# Fitting a minibinder to a Clostridium STAS-like protein

The target is a STAS-like domain-containing protein from Clostridium. Its site combines helices, a strand and the chain's tail, with nonpolar side chains lying among polar and charged ones.

Target sequence: MEIMISDILQSDSAVSVNQGDVVYKQLFSEINLIKSQNTKEDIIIHFDNITDLTTAFLNNSIAKLFLNFDQEYLLSHLKFQGFTNKTHINLLKLSLSNAIIFTQSKEVN

Starting binder, a helical miniprotein of 83 residues: DEEEIEELRRLALEVWRALNGDDPDDEDEFREFLAVLLLAVPLRRLRRYLRARREGRGEEAERLLRRIVRRAARVERFFRRIQ

Co-folded model of the target and the binder:
């Protein structure tokens, strides 16, 4: 399965919490469909054509998946392509790192 | 706490050996791996493993180590492929 963020948003900018929700809802639906079909299909997220990117968007879209789906599944099947900007790669890594740490805090007594 | 940091460094070396079968030969790569371990596995679980090993609870320690190793490997691969 492949998702192009710029196509979903109809924009080169992925910056807002509301845009994050739009992408998240599509990812949520597609992942549940893949799991219902019991396939080992990867989820490939394309950042092609995105010129502006924020952690606000990433936290409310891709990183939020880690709160609602099995992390081992996501770590195995979630893939990213199309980055032309190292800063965007670092923003994604920061957003995902924070999500992973946050879910671990649920185990704190 | 400097003693705990050294214990965690030794644990990271143990996990590295389990995954790679040899000692690390690049200090920066090993330091990054330590950071991945601390990200991937809650500090409380690392401490449980260290306690189990220290107290001679071998079956529990082995089970905890296997889970630590598998989780660390998965997270390290996931982040390495973001490019």
């Amino acid at each position: 399965m492949e998702i192009m963020i710029s196509d979903i948003l109809q924009s080169d900018s992925a910056v807002s919490v509301n845009q994050g929700d739009v992408v998240y809802k599509q990812l949520f639906s597609e992942i549940n469909l893949i799991k219902s079909q019991n396939t080992k299909e990867d989820i490939i997220i394309h950042f092609d054509n995105i010129t502006d990117l924020t952690t606000a968007f990433l936290n409310n879209s891709i990183a939020k998946l880690f709160l609602n789906f099995d992390q081992e599944y996501l770590l195995s099947h979630l893939k990213f392509q199309g980055f032309t900007n190292k800063t965007h790669i670092n923003l994604l890594k920061l957003s995902l790192s924070n999500a992973i740490i946050f879910t671990q805090s649920k185990e704190v007594n | 706490d400097e003693e705990e940091i050294e214990e965690l460094r030794r644990l990271a070396l143990e996990v590295w050996r389990a995954l790679n079968g040899d000692d690390p030969d690049d200090e920066d790569e090993f330091r990054e791996f330590l950071a991945v371990l601390l990200l991937a596995v809650p500090l409380r679980r690392l401490r449980r493993y260290l306690r189990a090993r220290r107290e001679g609870r071998g079956e529990e320690a082995e089970r905890l180590l296997r889970r630590i190793v598998r989780r660390a490997a998965r997270v390290e691969r996931f982040f390495r492929r973001i490019q």

All structures and binding changes here are computed rather than measured. Each round makes substitutions in the parent sequence, meaning the best binder so far.

## Helix 4 and the neighbouring contacts

Problem 1. With tyrosine in place of Phe78, is the binder predicted to hold the target more tightly than the parent sequence does?

Solution. No; predicted binding is far weaker. Phe78, on binder helix 4, nestles among the target's Phe66, Leu75, Leu78, Phe80 and Leu96. The variant cannot be placed reliably, perhaps because tyrosine brings a hydroxyl into an oily pocket.

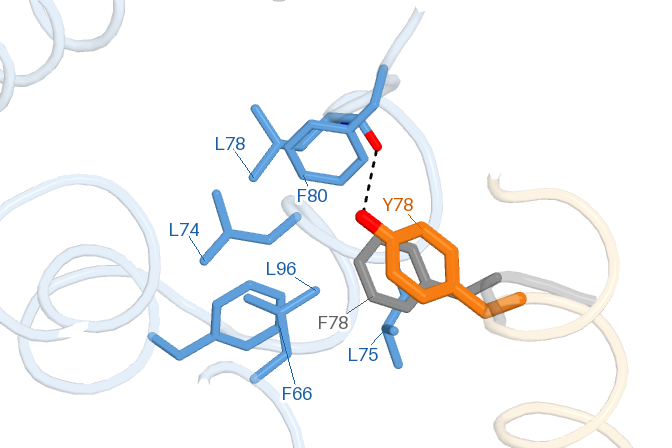
Tyrosine (orange, new) in place of Phe78 (gray, old), with target residues including Phe66, Leu75 and Phe80 in blue. Only one of the repeated predictions is pictured each time, with dashes for its possible hydrogen bonds; some don't hold up in repeat predictions, and the text doesn't count them.

Problem 2. Good or bad for binding: histidine in place of Arg44?

Solution. Neither, by prediction, so the parent stays. Arg44, on binder helix 3, rests against target Glu107, whereas histidine only grazes target Glu107 and Val108. This contact seems to contribute little.

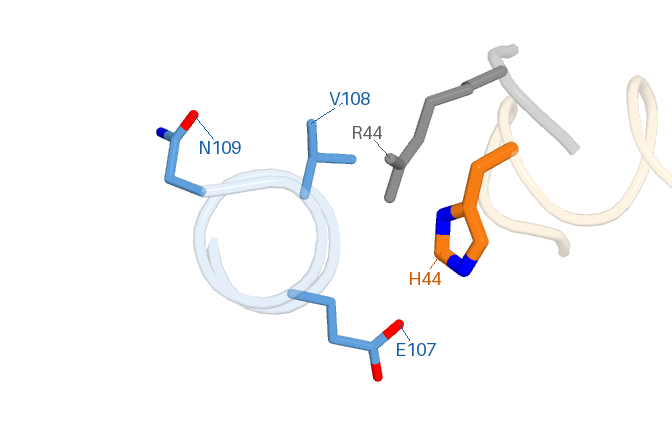
Histidine in place of Arg44, with target Glu107, Val108 and Asn109.

Problem 3. Can you tell whether affinity is lost or gained with valine in place of Leu39, lysine in place of Arg71, histidine in place of Phe79 and phenylalanine in place of Arg81?

Solution. Much predicted affinity is lost. In the parent, Leu39 lies against target Ser97, Ile100 and Ile101, and Phe79 covers target Lys93, Leu96, Ser97 and Ile100. Binder Arg71 pairs with target Glu72, while Arg81 sits near the target's similarly charged Lys79. No dependable complex emerges. Histidine may be too polar for its patch, but no single substitution can be blamed.

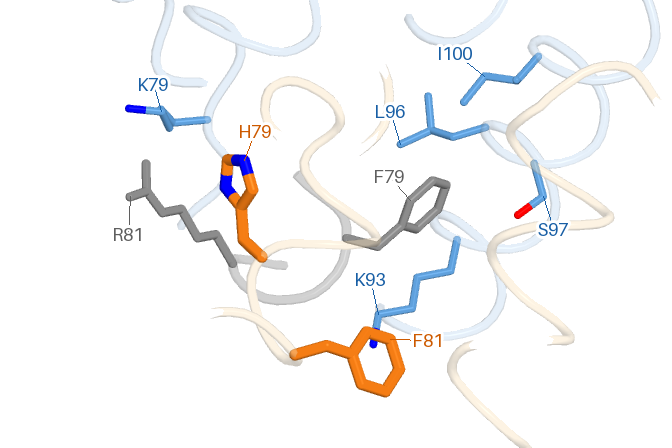
Histidine in place of Phe79 and phenylalanine in place of Arg81, overlaid on the parent's pose near target Lys79, Leu96 and Ile100.

Problem 4. Would you keep or drop glycine in place of Phe78?

Solution. Drop it; predicted binding suffers greatly. Glycine removes the ring that fills the target's pocket, and the binder's placement becomes uncertain. Its flexibility may also loosen the helix.

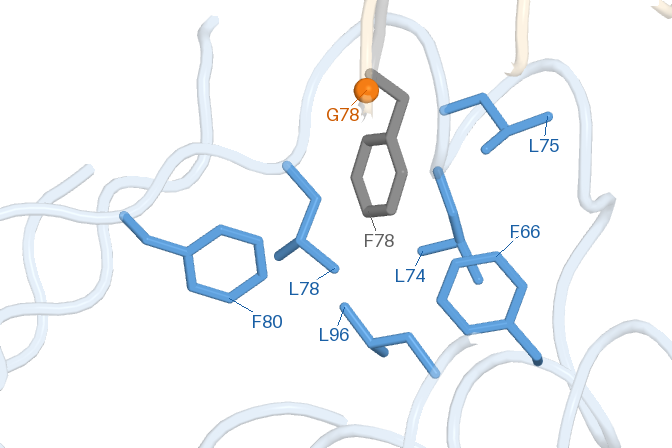
Glycine in place of Phe78, overlaid on the parent's pose among target Phe66, Leu75, Phe80 and Leu96.

Problem 5. How does affinity change with glutamate in place of Leu39, histidine in place of Arg74, methionine in place of Phe79 and phenylalanine in place of Arg81?

Solution. It is predicted to fall sharply. The parent's Arg74 forms a salt bridge with target Glu72 and a hydrogen bond with target Ser76. Replacing it could matter, as could bringing a charge to the target's Ile100 and Ile101, but there is no trustworthy bound structure to consult.

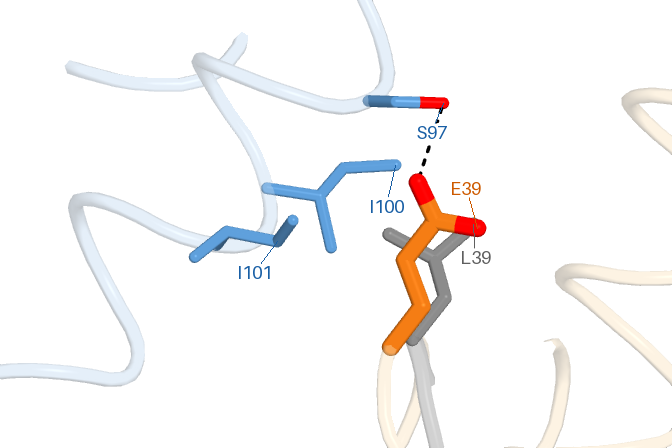
Glutamate in place of Leu39, with target Ser97, Ile100 and Ile101.

Problem 6. Does lysine in place of Ile82 give tighter modelled binding than the parent sequence?

Solution. No; modelled binding is much weaker. Ile82, just beyond binder helix 4, leans on target Phe80, Leu92 and Lys93. The variant finds no clear seat, plausibly because its positive charge meets nonpolar groups and another lysine.

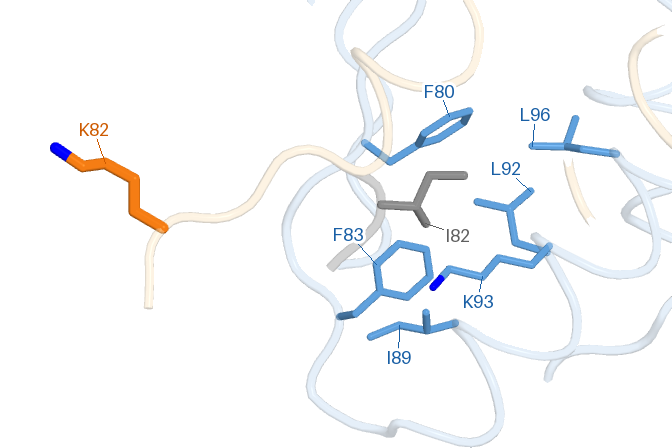
Lysine in place of Ile82, overlaid on the parent's pose near target Phe80, Leu92 and Lys93.

Problem 7. Good or bad for binding: lysine in place of Arg44, glutamate in place of Arg74, asparagine in place of Phe79 and lysine in place of Arg81?

Solution. Very bad, the prediction says, and the bound arrangement is uncertain. Both lysines preserve charge, so suspicion falls on glutamate, which could repel target Glu72, and asparagine, a small polar substitute for a ring. Neither is tested alone.

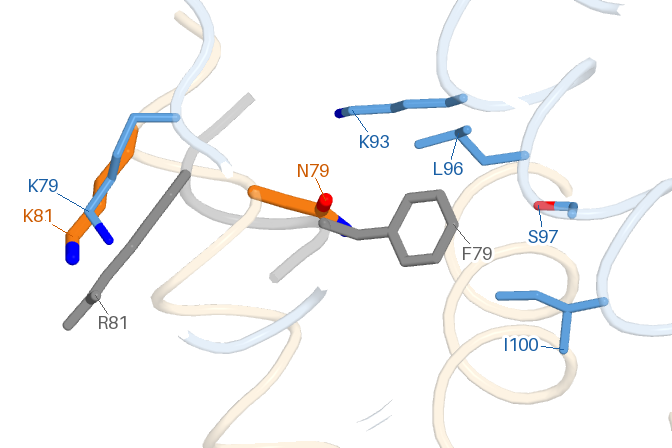
Asparagine in place of Phe79 and lysine in place of Arg81, with target Lys79, Leu96 and Ile100.

## The end of helix 2 and the charged rim

Problem 8. Could you say whether valine in place of Leu39, alone, loses or gains affinity?

Solution. It gains predicted affinity and enters the parent sequence. Valine keeps leucine's contacts with target Ser97, Ile100 and Ile101, although a backbone hydrogen bond to target Gln104 is absent from this model. The shorter side chain may fit more comfortably, but the contacts do not explain the gain.

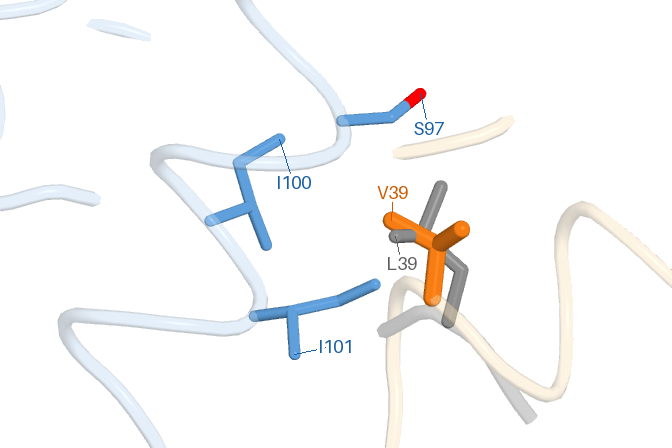
Valine in place of Leu39, with target Ser97, Ile100 and Ile101.

Problem 9. Would you keep or drop asparagine in place of Ala40, glutamate in place of Val41, alanine in place of Pro42 and leucine in place of Phe79?

Solution. Drop them; computed binding suffers badly. The parent's loop meets target Gln104 through a backbone hydrogen bond from Ala40, a light touch from Val41 and packing from Pro42. The variant has no convincing docked position, which could reflect the altered loop, the lost ring or both.

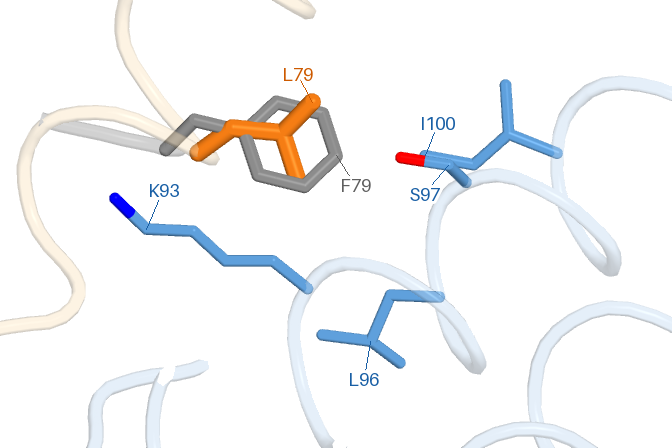
Leucine in place of Phe79, with target Lys93, Leu96, Ser97 and Ile100.

Problem 10. How does affinity respond to isoleucine in place of Leu8, alanine in place of Phe30, glutamine in place of Arg44 and methionine in place of Arg74?

Solution. Predicted affinity rises, and all four join the parent sequence. Binder positions 8 and 30 have no lasting target contact before or after. Position 44 trades a hydrogen bond to the backbone of target Glu107 for a brush with target Asn109.

Met74 gives up arginine's salt bridge but lies against target Glu72 and Leu75. Binder Arg71 also loses its bridge to Glu72, while binder Arg70 gains one. Nonpolar packing with a relocated charge pair may help, though the credit belongs to the set.

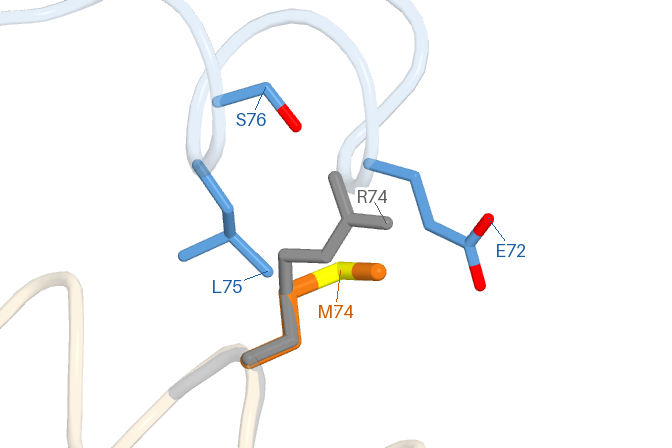
Methionine in place of Arg74, with target Glu72, Leu75 and Ser76.

## The nonpolar patches and their borders

Problem 11. Is isoleucine in place of Phe78 expected to tighten binding relative to the parent sequence?

Solution. No; binding is predicted to be weaker. Isoleucine retains target Leu75 and Phe80 but misses Leu96. Binder Phe79 also loses target Ile100, and binder Arg81 loses hydrogen bonds to the target backbone at Leu75 and Leu78. New contacts from binder Ile82 and Gln83, to target Ile89 and Phe80 respectively, apparently fail to compensate.

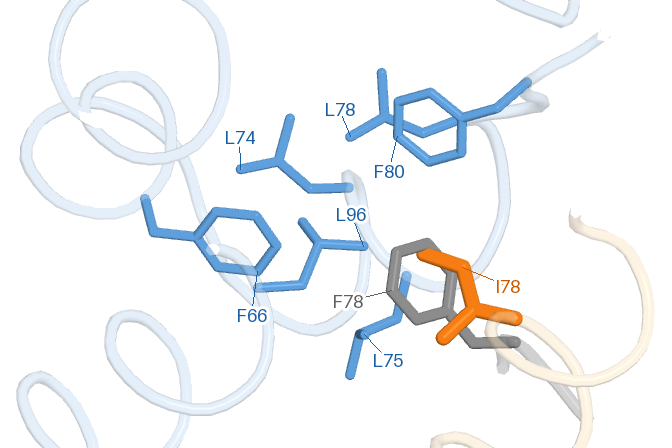
Isoleucine in place of Phe78, with target Leu75, Phe80 and Leu96.

Problem 12. Good or bad for binding: phenylalanine in place of Leu38, alanine in place of Val39, lysine in place of Arg45 and tyrosine in place of Phe79?

Solution. Very bad for predicted binding. Binder position 38 still skims target Ile101, and position 45 keeps its salt bridge to target Glu107. Alanine, however, hardly reaches target Ile100 and Ile101, while tyrosine hydrogen-bonds to target Ser97 and leaves Lys93, Leu96 and Ile100. Lost packing at these two positions is the likeliest cause.

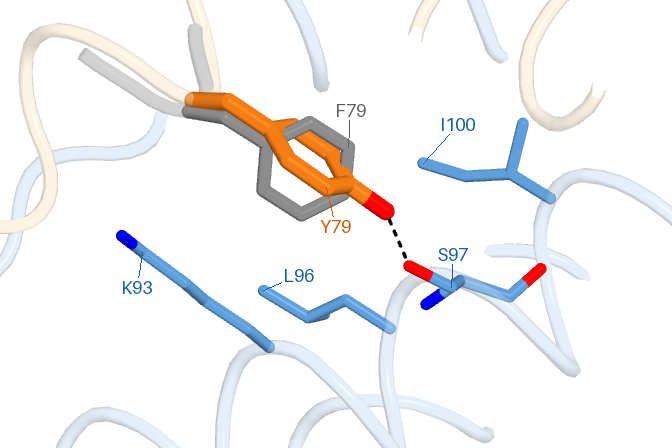
Tyrosine in place of Phe79, with target Lys93, Leu96, Ser97 and Ile100.

Problem 13. Can you judge whether affinity is lost or gained with methionine in place of Arg45, leucine in place of Arg48, leucine in place of Phe78 and valine in place of Phe79?

Solution. A large loss is predicted, with no reliable complex. Binder Arg48 only grazes target Asn109, so removing both rings and the charge that pairs with target Glu107 probably matters more.

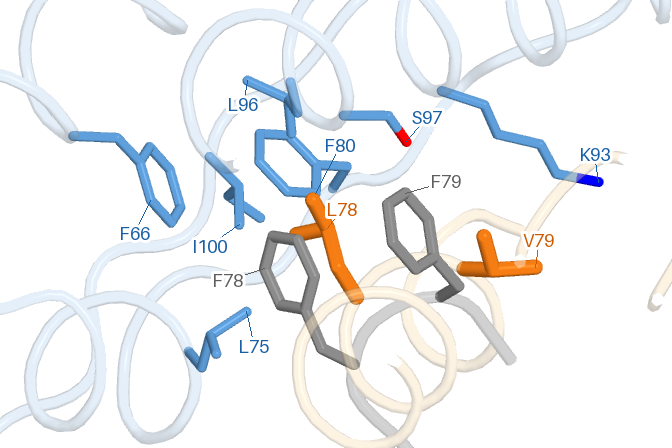
Leucine in place of Phe78 and valine in place of Phe79, with target Leu75, Phe80, Leu96 and Ile100.

Problem 14. Would you keep or drop glutamate in place of both Leu38 and Val39, together with tyrosine in place of both Arg45 and Phe78?

Solution. Drop them; modelled binding suffers severely, and the new contacts cannot be established. Tyrosine at 78 already fares poorly alone in round 1. Two acids near target Ile101 and the removal of a salt bridge may add to the cost.

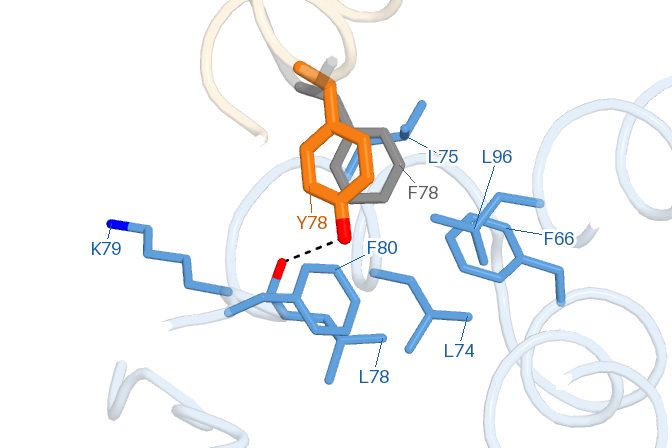
Tyrosine in place of Phe78, with target Phe66, Leu75, Phe80 and Leu96.

Problem 15. How does affinity change with alanine in place of Val39, glycine in place of Ala40, tyrosine in place of Arg45 and leucine in place of Arg70?

Solution. Computed affinity drops steeply. Binder positions 39 and 40 make backbone hydrogen bonds to target Gln104 both before and after, but alanine loses target Ser97 and Ile100, and binder Pro42 slips off Gln104. Both replaced arginines forfeit their salt bridges, although binder Arg71 pairs again with target Glu72. Several losses probably accumulate.

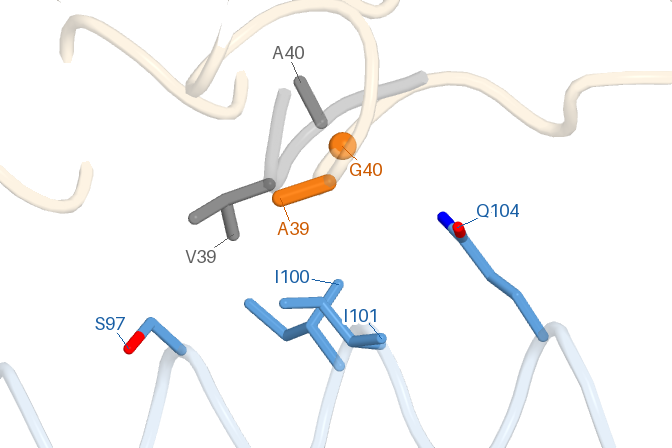
Alanine in place of Val39 and glycine in place of Ala40, with target Ser97, Ile100, Ile101 and Gln104.

Problem 16. Does isoleucine in place of Val36 give tighter predicted binding than the parent sequence?

Solution. No, predicted binding is essentially unchanged, and the parent stays. Neither side chain at this helix 2 position makes sustained contact with the target.

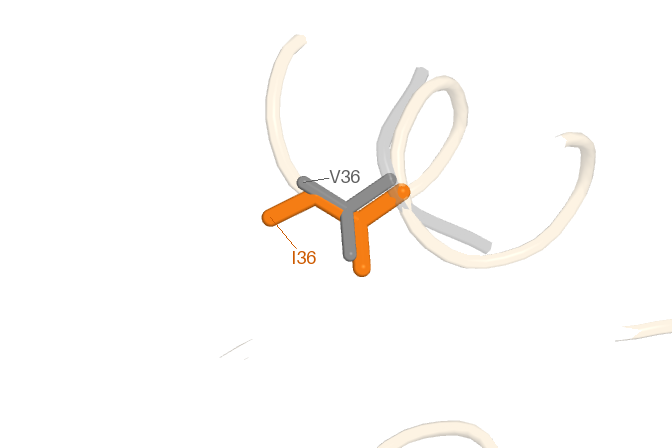
Isoleucine in place of Val36, with no target residue near enough to draw.

## The whole interface

The best design comes from round 10 and is predicted to bind far better than the start. It carries Val39 from round 8, plus Ile8, Ala30, Gln44 and Met74.

Final sequence: DEEEIEEIRRLALEVWRALNGDDPDDEDEAREFLAVLLVAVPLQRLRRYLRARREGRGEEAERLLRRIVRRAAMVERFFRRIQ

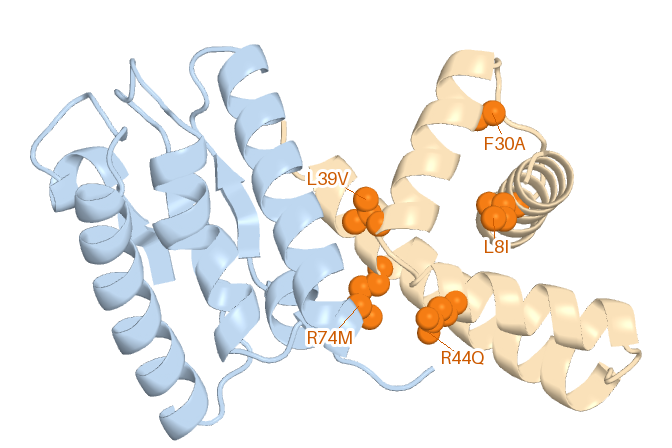
The final complex, with the target pale blue, the binder pale orange and side chains that differ from the start as orange spheres.

The predictions favor a nonpolar centre built from binder Phe78, Phe79 and Ile82. At 78, phenylalanine beats tyrosine, glycine and isoleucine, and at 82, isoleucine beats lysine. The case for Phe79 is less direct, since it is only replaced alongside other residues. At 39, valine is preferred to leucine against target Ile100 and Ile101, while alanine and glutamate appear only in losing combinations.

Around that centre, the favored binder keeps its Ala40 to Pro42 loop against target Gln104, lays Met74 on target Leu75, and offers Arg45 and Arg70 to target Glu107 and Glu72 respectively. Binder positions 36 and 44 appear more forgiving. The predictions argue against shrinking the two rings or bringing charges and hydroxyls into the nonpolar centre.